Substitutions in a nanobody modelled against an alphaproteobacterial heat-shock protein

The target was a heat-shock protein from Alphaproteobacteria, or possibly one domain of it: MKVFHVSIISKKTLSANHNRLDKWLWHARFFRTRGLAQQLCKKQIIRVNGVRVIKANTTIKKDDILTFPKGNKIIVIKIIEIPKTRLSAKNSISLFEEVKL

Starting nanobody (the binder, numbered sequentially): QVQLQESGGGLVQAGGSLRLSCTASGRTFSTNPMGWFRQAPGKEREFVATVTAFIGMTDYADSVKGRFTISRDNAKNTVYLQMNSLKPEDTAVYYCAAKDRRYRNYLNPSYYWGQGTQVTVSS

The predicted pose of the binder on its target:
């Protein structure tokens, strides 16, 4: 009973932590640091499924479409996977697919 | 029958440059990320560089940043690796790779592989 409650709480906390938009952008290596990804989210210039992100802790899910600027380009991608840890360069390109609009 | 064909390998002195090319046939990869890997004798195959299909976002292994540049020409179904300031430790067989989008497991990504081209950098 006690162990069951702790396990449920731990899983919920871990899941919510890794589903954040700012964390995912960092995991996918769109930004060098998590702080840069957070700053972009706070500027409210990112769209998730066409809707502008309003909250810094926005939760994302697989198949969400992200639209945001980076440099002089507008990036449109589909989320394929949401990892629990930051991946190497060779594996991070598997976290998303480019969307041609 | 998907085929990736590398070219441009060879022997070069340390400090020199080489440009590798990889042309795909049997299908287009205009929507697939492409990249380069290398394998030195007695070592595991390691990542070198990758480029996305049309955004043009690139990434590199730390050991080659600032010396190697990946690019692609989707009209020619070709990816390039410009290798500058070559060092003896860059000696390896270089493999072209295209991401296999049918397999979405990011922990074990699948690639189509070329046959490889030898790059040898003498001291």
């Amino acid at each position: 009973m006690k162990v069951f409650h702790v396990s449920i709480i731990s899983k919920k906390t871990l899941s919510a932590n890794h589903n954040r938009l700012d964390k995912w952008l960092w995991h996918a290596r769109f930004f060098r640091t998590r702080g840069l990804a957070q700053q972009l989210c706070k500027k409210q210039i990112i769209r998730v499924n066409g809707v502008r992100v309003i909250k810094a802790n926005t939760t994302i899910k697989k198949d969400d479409i992200l639209t945001f600027p980076k440099g002089n380009k507008i990036i449109v991608i589909k989320i394929i996977e949401i990892p629990k840890t930051r991946l190497s360069a060779k594996n991070s390109i598997s976290l998303f697919e480019e969307v041609k609009l | 029958q998907v085929q990736l064909q590398e070219s441009g390998g060879g022997l070069v002195q340390a400090g020199g440059s080489l440009r590798l090319s990889c042309t795909a046939s049997g299908r287009t990869f205009s929507t697939n990320p492409m990249g380069w890997f290398r394998q030195a004798p007695g070592k595991e195959r390691e990542f070198v560089a990758t480029v996305t299909a049309f955004i043009g976002m690139t990434d590199y292994a730390d050991s080659v940043k600032g010396r190697f540049t990946i690019s692609r020409d989707n009209a020619k179904n070709t990816v390039y690796l410009q290798m500058n300031s070559l060092k003896p430790e860059d000696t390896a067989v270089y493999y072209c790779a295209a991401k296999d989008r049918r397999y979405r497991n990011y922990l074990n990504p699948s690639y189509y592989w070329g046959q490889g081209t030898q790059v040898t950098v003498s001291s």

All structures and binding changes described here were predicted computationally, not observed.

Introduced into the starting binder, the CDR3 substitutions R104Y and Y106F produced a predicted loss in binding. R104 had formed a salt bridge with target D63 and touched I80, while Y106 had rested against target E81, P83, L87, S94 and L95. The design could not be reliably positioned, so the effects of removing the charge and the hydroxyl remained unresolved.

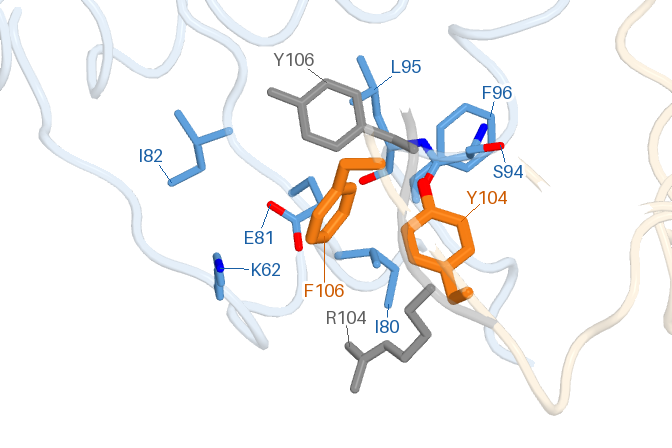
R104Y and Y106F overlaid on the parent pose near target I80, E81 and L95, with old side chains gray, new ones orange and target residues blue. Only one of the repeated predictions is pictured each time, with dashes for its possible hydrogen bonds; a bond that most other predictions lack is treated as absent in the text.

Once L107E and Y111F were introduced into CDR3, the modelled interaction strengthened. Y111 had hydrogen-bonded to the backbone of target K90, whereas F111 packed against that residue, plausibly using the lysine's hydrocarbon stretch. Binder position 107 went from no stable contact to grazing target N91. The pair was carried forward as the new parent sequence.

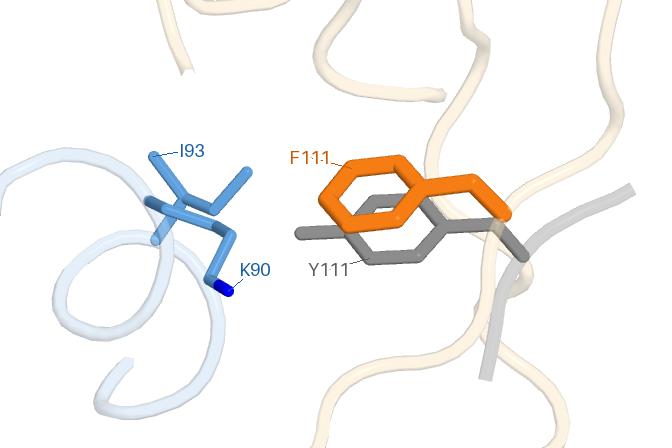
Y111F beside target K90 and I93.

With F54V and G56H in CDR2, the binder was predicted to underperform the parent sequence. F54 had made a backbone hydrogen bond to target E98 and lain along E98, V99 and K100, while G56 had only brushed target K73. No dependable pose emerged, although a valine would be expected to cover less of this surface.

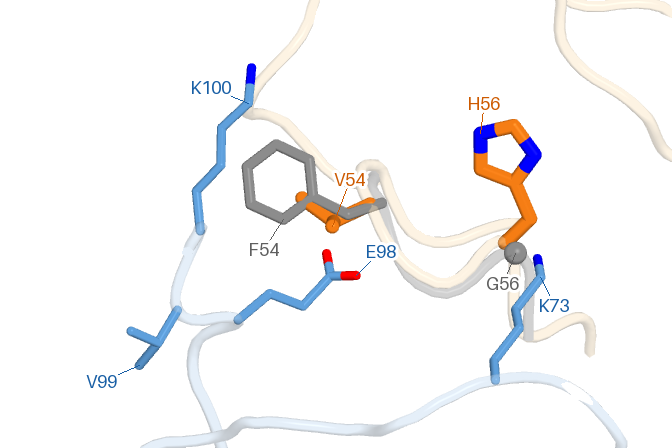
F54V and G56H with target K73, E98, V99 and K100.

The CDR2 pair F54H and I55V sharply lowered predicted affinity. Next to F54, I55 had formed backbone hydrogen bonds with target K73 and E98 and packed against I75 and E98. The new binding geometry was uncertain, but both replacements reduced nonpolar bulk, which may have left these backbone bonds less supported.

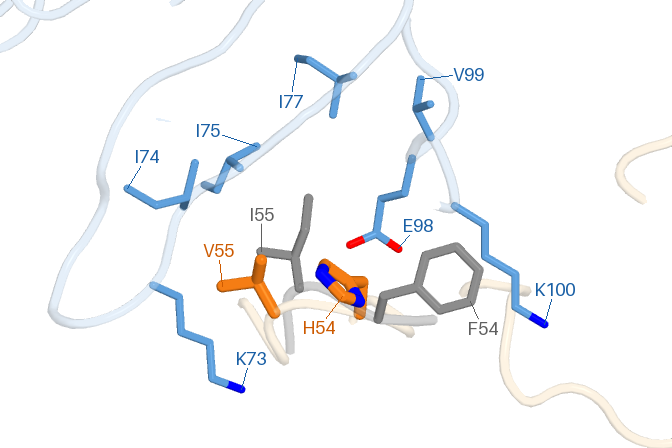
F54H and I55V near target K73, I75, E98 and K100.

Judged against the parent sequence, F54V with R104P conferred diminished predicted binding. The pair removed the binder's ring beside target E98 to K100 and the arginine that had touched target I80. Proline could also have constrained CDR3, but without a credible pose neither explanation could be checked.

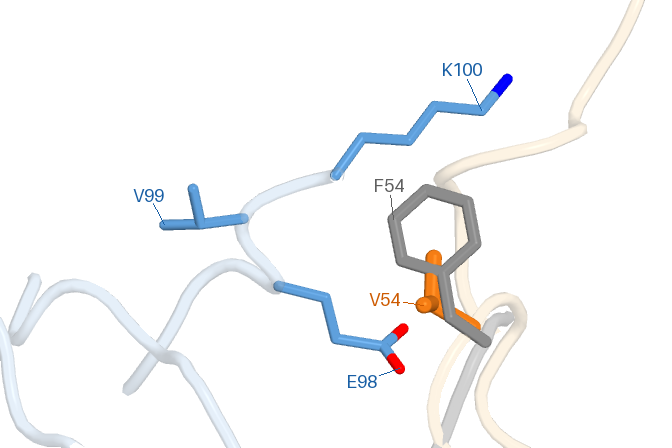
F54V beside target E98, V99 and K100.

Together, G56H and Y103N produced a computed gain in binding. H56 lightly touched target K73 and E98, where glycine had grazed only K73, and CDR3 position 103 had no lasting contact before or after. Binder Y106 gained a backbone hydrogen bond to target N91 and lost its packing on S94. These small shifts did not clearly explain the gain, but H56 was evidently tolerated with F54 in place. This design became the parent sequence.

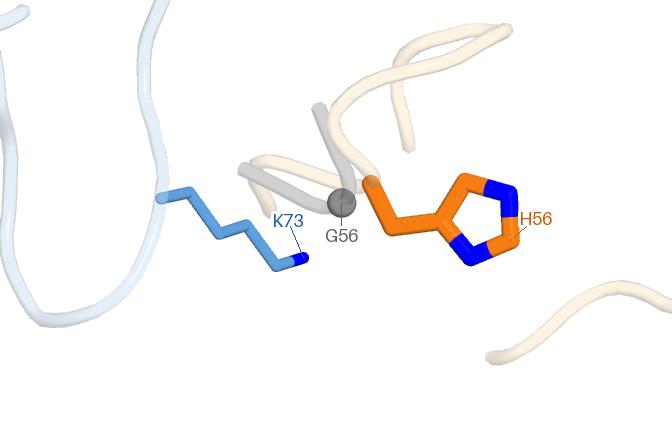
G56H beside target K73.

Once P33F in CDR1 and D59Q in CDR2 were introduced, the predicted interaction weakened greatly. F33 touched target I93, as proline had. Q59 still lay against target R29 and A89, but its neutral amide could not keep the aspartate's salt bridge to R29. Binder R104 regained its salt bridge to target D63, while F54, K99 and Y106 lost contacts with target V99, I93 and N91, respectively. The broken ion pair at R29 was a plausible cause, though not an isolated one.

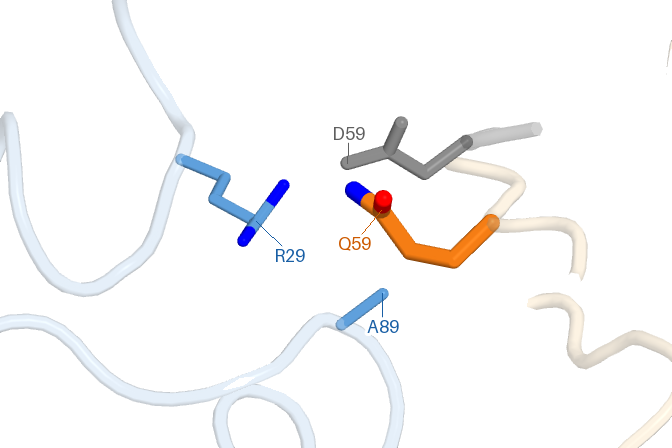
D59Q with target R29 and A89.

The design carrying F54Y and R101L fell far short of the parent sequence in predicted binding. Tyrosine added a hydroxyl to the binder's ring beside target E98 to K100, and leucine removed the CDR3 charge that had paired with target E97. Loss of that salt bridge may have contributed, but the complex could not be modelled with confidence.

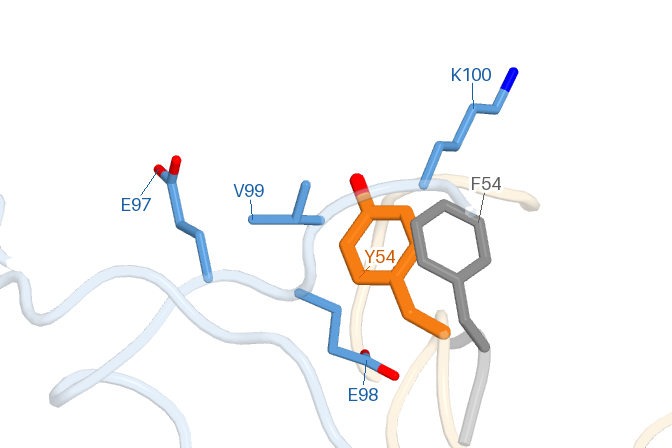
F54Y overlaid on the parent pose near target E97, E98, V99 and K100.

The single substitution I55F raised predicted affinity substantially. F55 kept the backbone hydrogen bonds to target K73 and E98 and the packing on I75 and E98, and also reached V76. Nearby, binder T52 gained a hydrogen bond to target E98, and binder M57 gained packing on I75 and E98. The larger ring appeared to seat CDR2 more closely against the target's strands, outweighing the loss of packing by binder P33 on I93 and F54 on V99. This design became the parent sequence.

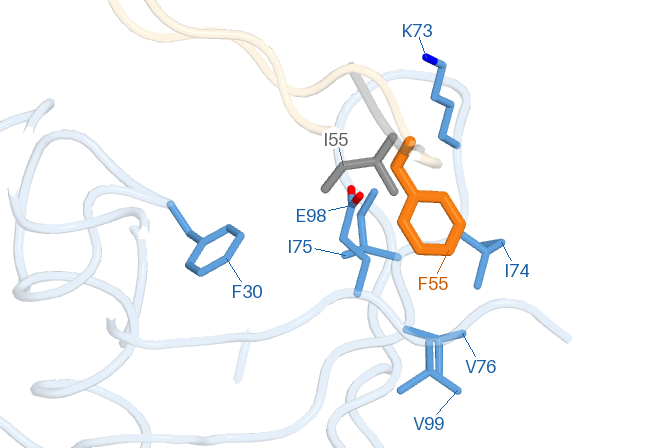
I55F among target K73, I75, V76 and E98.

Relative to that parent, T52E with P109F conferred much poorer computed binding. T52 in CDR2 had contacted target F96 and hydrogen-bonded to E98, and P109 in CDR3 had fitted against target K90 and N91. No reliable pose was obtained. Glutamate might have been repelled by E98, and phenylalanine might have crowded the target helix.

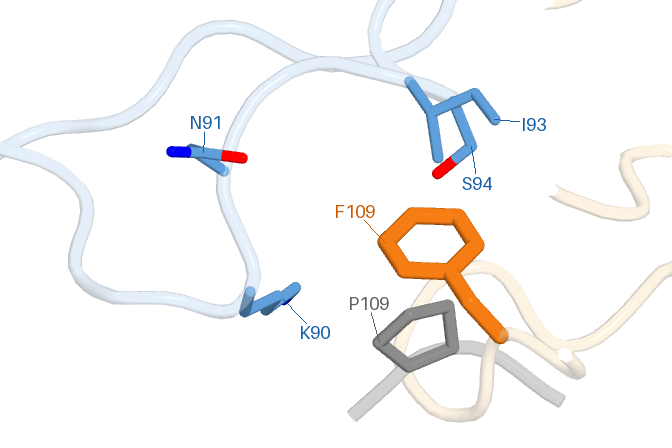
P109F near target K90, N91, I93 and S94.

Introduced into the parent sequence, F54E and P109L produced a large predicted loss in binding. E54 retained the contacts with target E98 and K100, L109 retained those with target K90 and N91, and binder F55 newly touched target L101. The contacts therefore did not explain the result. A carboxylate beside E98 or the loss of proline's rigidity could have been responsible.

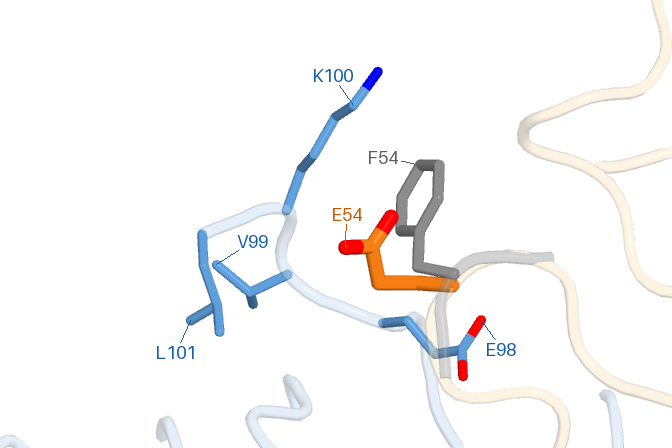
F54E with target E98, V99, K100 and L101.

When R101L and Y106G were made together, the modelled interaction became much weaker. The pair removed both the salt bridge to target E97 and the binder side chain that had spanned target E81, P83, L87 and L95. The design had no trustworthy pose, consistent with CDR3 losing its hold on the target.

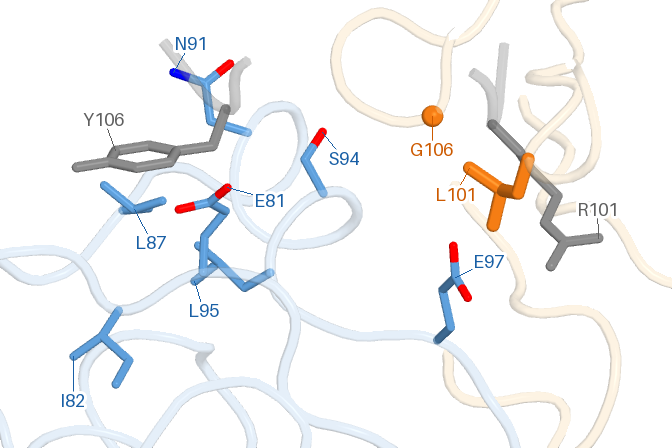
R101L and Y106G overlaid on the parent pose near target E81, L87, L95 and E97.

With P33G and Y106S, the binder was predicted to underperform the parent sequence by a wide margin. P33 had only skimmed target I93, though glycine may have loosened CDR1. Serine kept a hydroxyl at binder position 106 but lacked the ring that had covered target P83, L87 and L95. The new contacts could not be established.

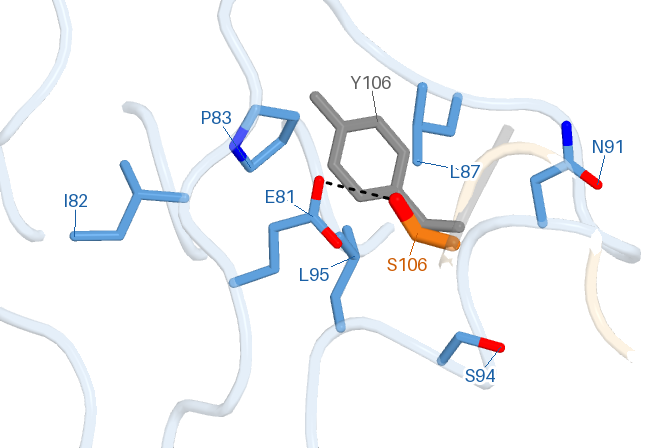
Y106S near target E81, P83, L87 and L95.

The CDR2 substitutions T52E and D59W brought predicted affinity down steeply. They put a negative charge where threonine had hydrogen-bonded to target E98, and a bulky neutral ring where aspartate had paired with target R29. Either could have spoiled the charge complementarity, but no convincing pose was found.

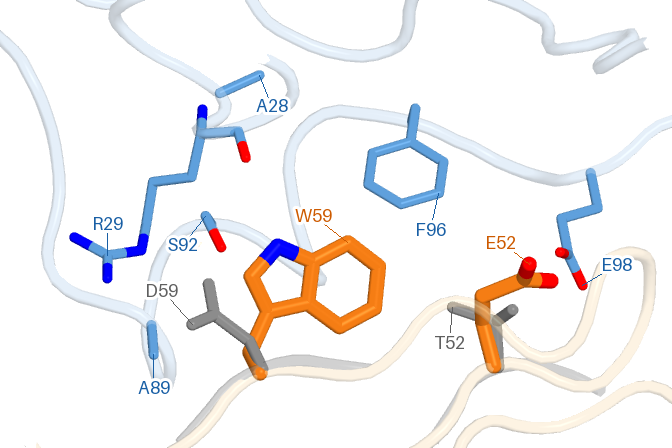
T52E and D59W overlaid on the parent pose near target R29, A89, F96 and E98.

Compared with the parent sequence, F54Y with F55G conferred greatly diminished predicted binding. Y54 preserved the contacts with target E98 and K100 and added V99. G55, however, lost the backbone hydrogen bonds to target K73 and E98 and the packing on I75 and V76, leaving only a glancing contact with E98. Binder H56 gained packing on target K73 and E98 and a hydrogen bond to E98, apparently without compensating. The contacts pointed mainly to position 55.

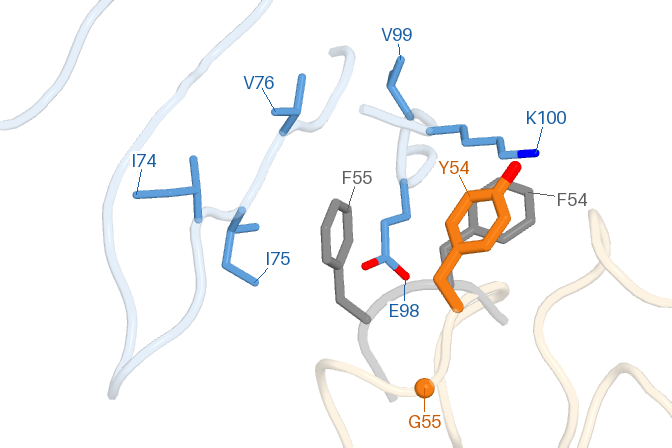
F54Y and F55G with target I75, V76, E98 and K100.

On its own, Y106K produced a large loss in computed binding. Lysine still touched target E81 and L95 but gave up P83, L87 and the backbone hydrogen bond to N91. The salt bridge between binder R101 and target E97 also disappeared. A flexible, charged chain seemed a poor substitute for the ring, even with acidic E81 nearby.

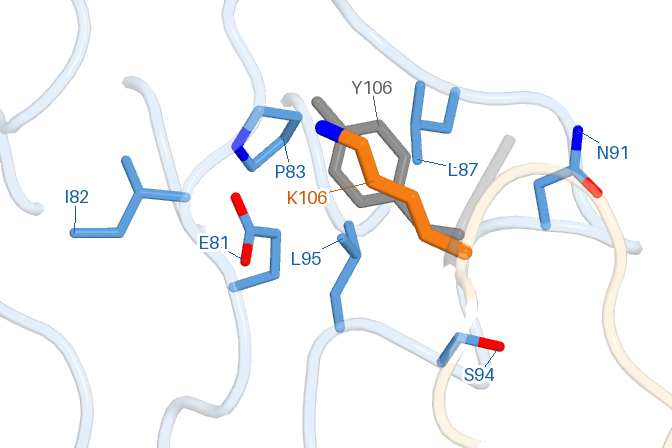
Y106K among target E81, P83, L87, N91 and L95.

Once the reversion F111Y was introduced, the predicted interaction weakened. F111 had packed against target K90 and I93, whereas Y111 only grazed K90. Binder P109 also lost its packing on K90, and Y106 its hydrogen bond to target N91. The added hydroxyl thus appeared to disturb the fit of CDR3, suggesting that Y111F had contributed to the earlier paired gain.

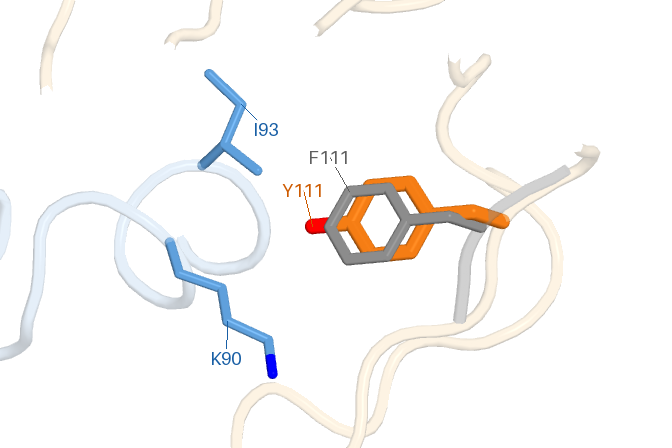
F111Y beside target K90 and I93.

The Y106V design underperformed the parent sequence in predicted binding. Valine kept target E81 and L95 and picked up S94, but lost P83, L87 and the backbone hydrogen bond to N91. A small nonpolar side chain apparently covered only part of the tyrosine's site.

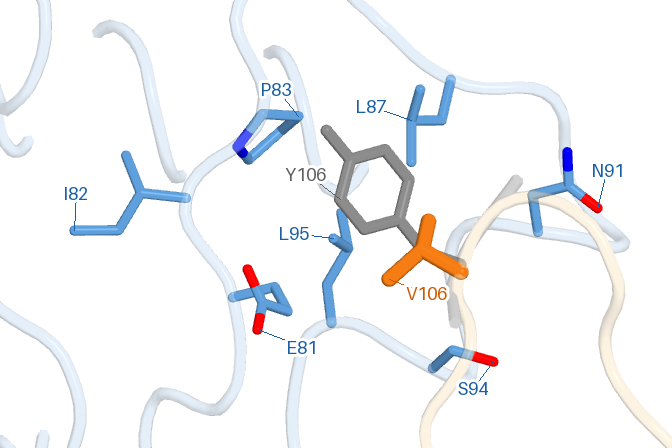
Y106V among target E81, P83, L87, S94 and L95.

The Y106L substitution markedly reduced predicted affinity. Like valine, leucine touched target E81, S94 and L95 and missed P83, L87 and N91, suggesting that hydrophobicity could not replace the tyrosine's shape and reach. The contacts did not explain why its penalty was the larger of the two.

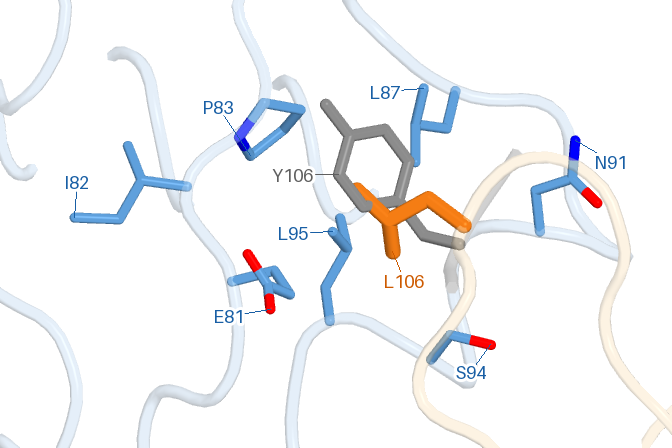
Y106L among target E81, P83, L87, S94 and L95.

The best design carried I55F, G56H, Y103N, L107E and Y111F. It had a confidently modelled interface and was predicted to bind far better than the starting nanobody: QVQLQESGGGLVQAGGSLRLSCTASGRTFSTNPMGWFRQAPGKEREFVATVTAFFHMTDYADSVKGRFTISRDNAKNTVYLQMNSLKPEDTAVYYCAAKDRRNRNYENPSFYWGQGTQVTVSS

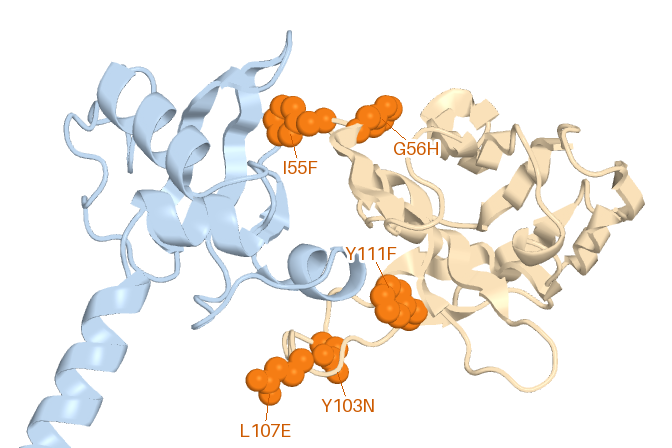
The whole final complex, with the target pale blue, the binder pale orange and side chains that differ from the start as orange spheres.

Overall, the predictions favored a binder with phenylalanine at position 55 against target I75, V76 and E98, tyrosine at 106 across target E81, P83, L87 and L95, and phenylalanine at 111 against target K90 and I93. Single substitutions supported each of these choices. Paired substitutions gave less direct support for keeping the F54 ring along target E98 and K100, the small polar T52 beside E98, the compact P109 against K90 and N91, and opposite charges at D59 and R101 facing target R29 and E97. H56, N103 and E107 were retained, but their individual value was not established. The predictions argued against small, aliphatic or charged replacements for Y106 and a hydroxyl on the ring at 111. More tentatively, they disfavored shrinking position 54 or 55, placing acidic side chains beside target E98, and removing the salt bridges to R29 and E97.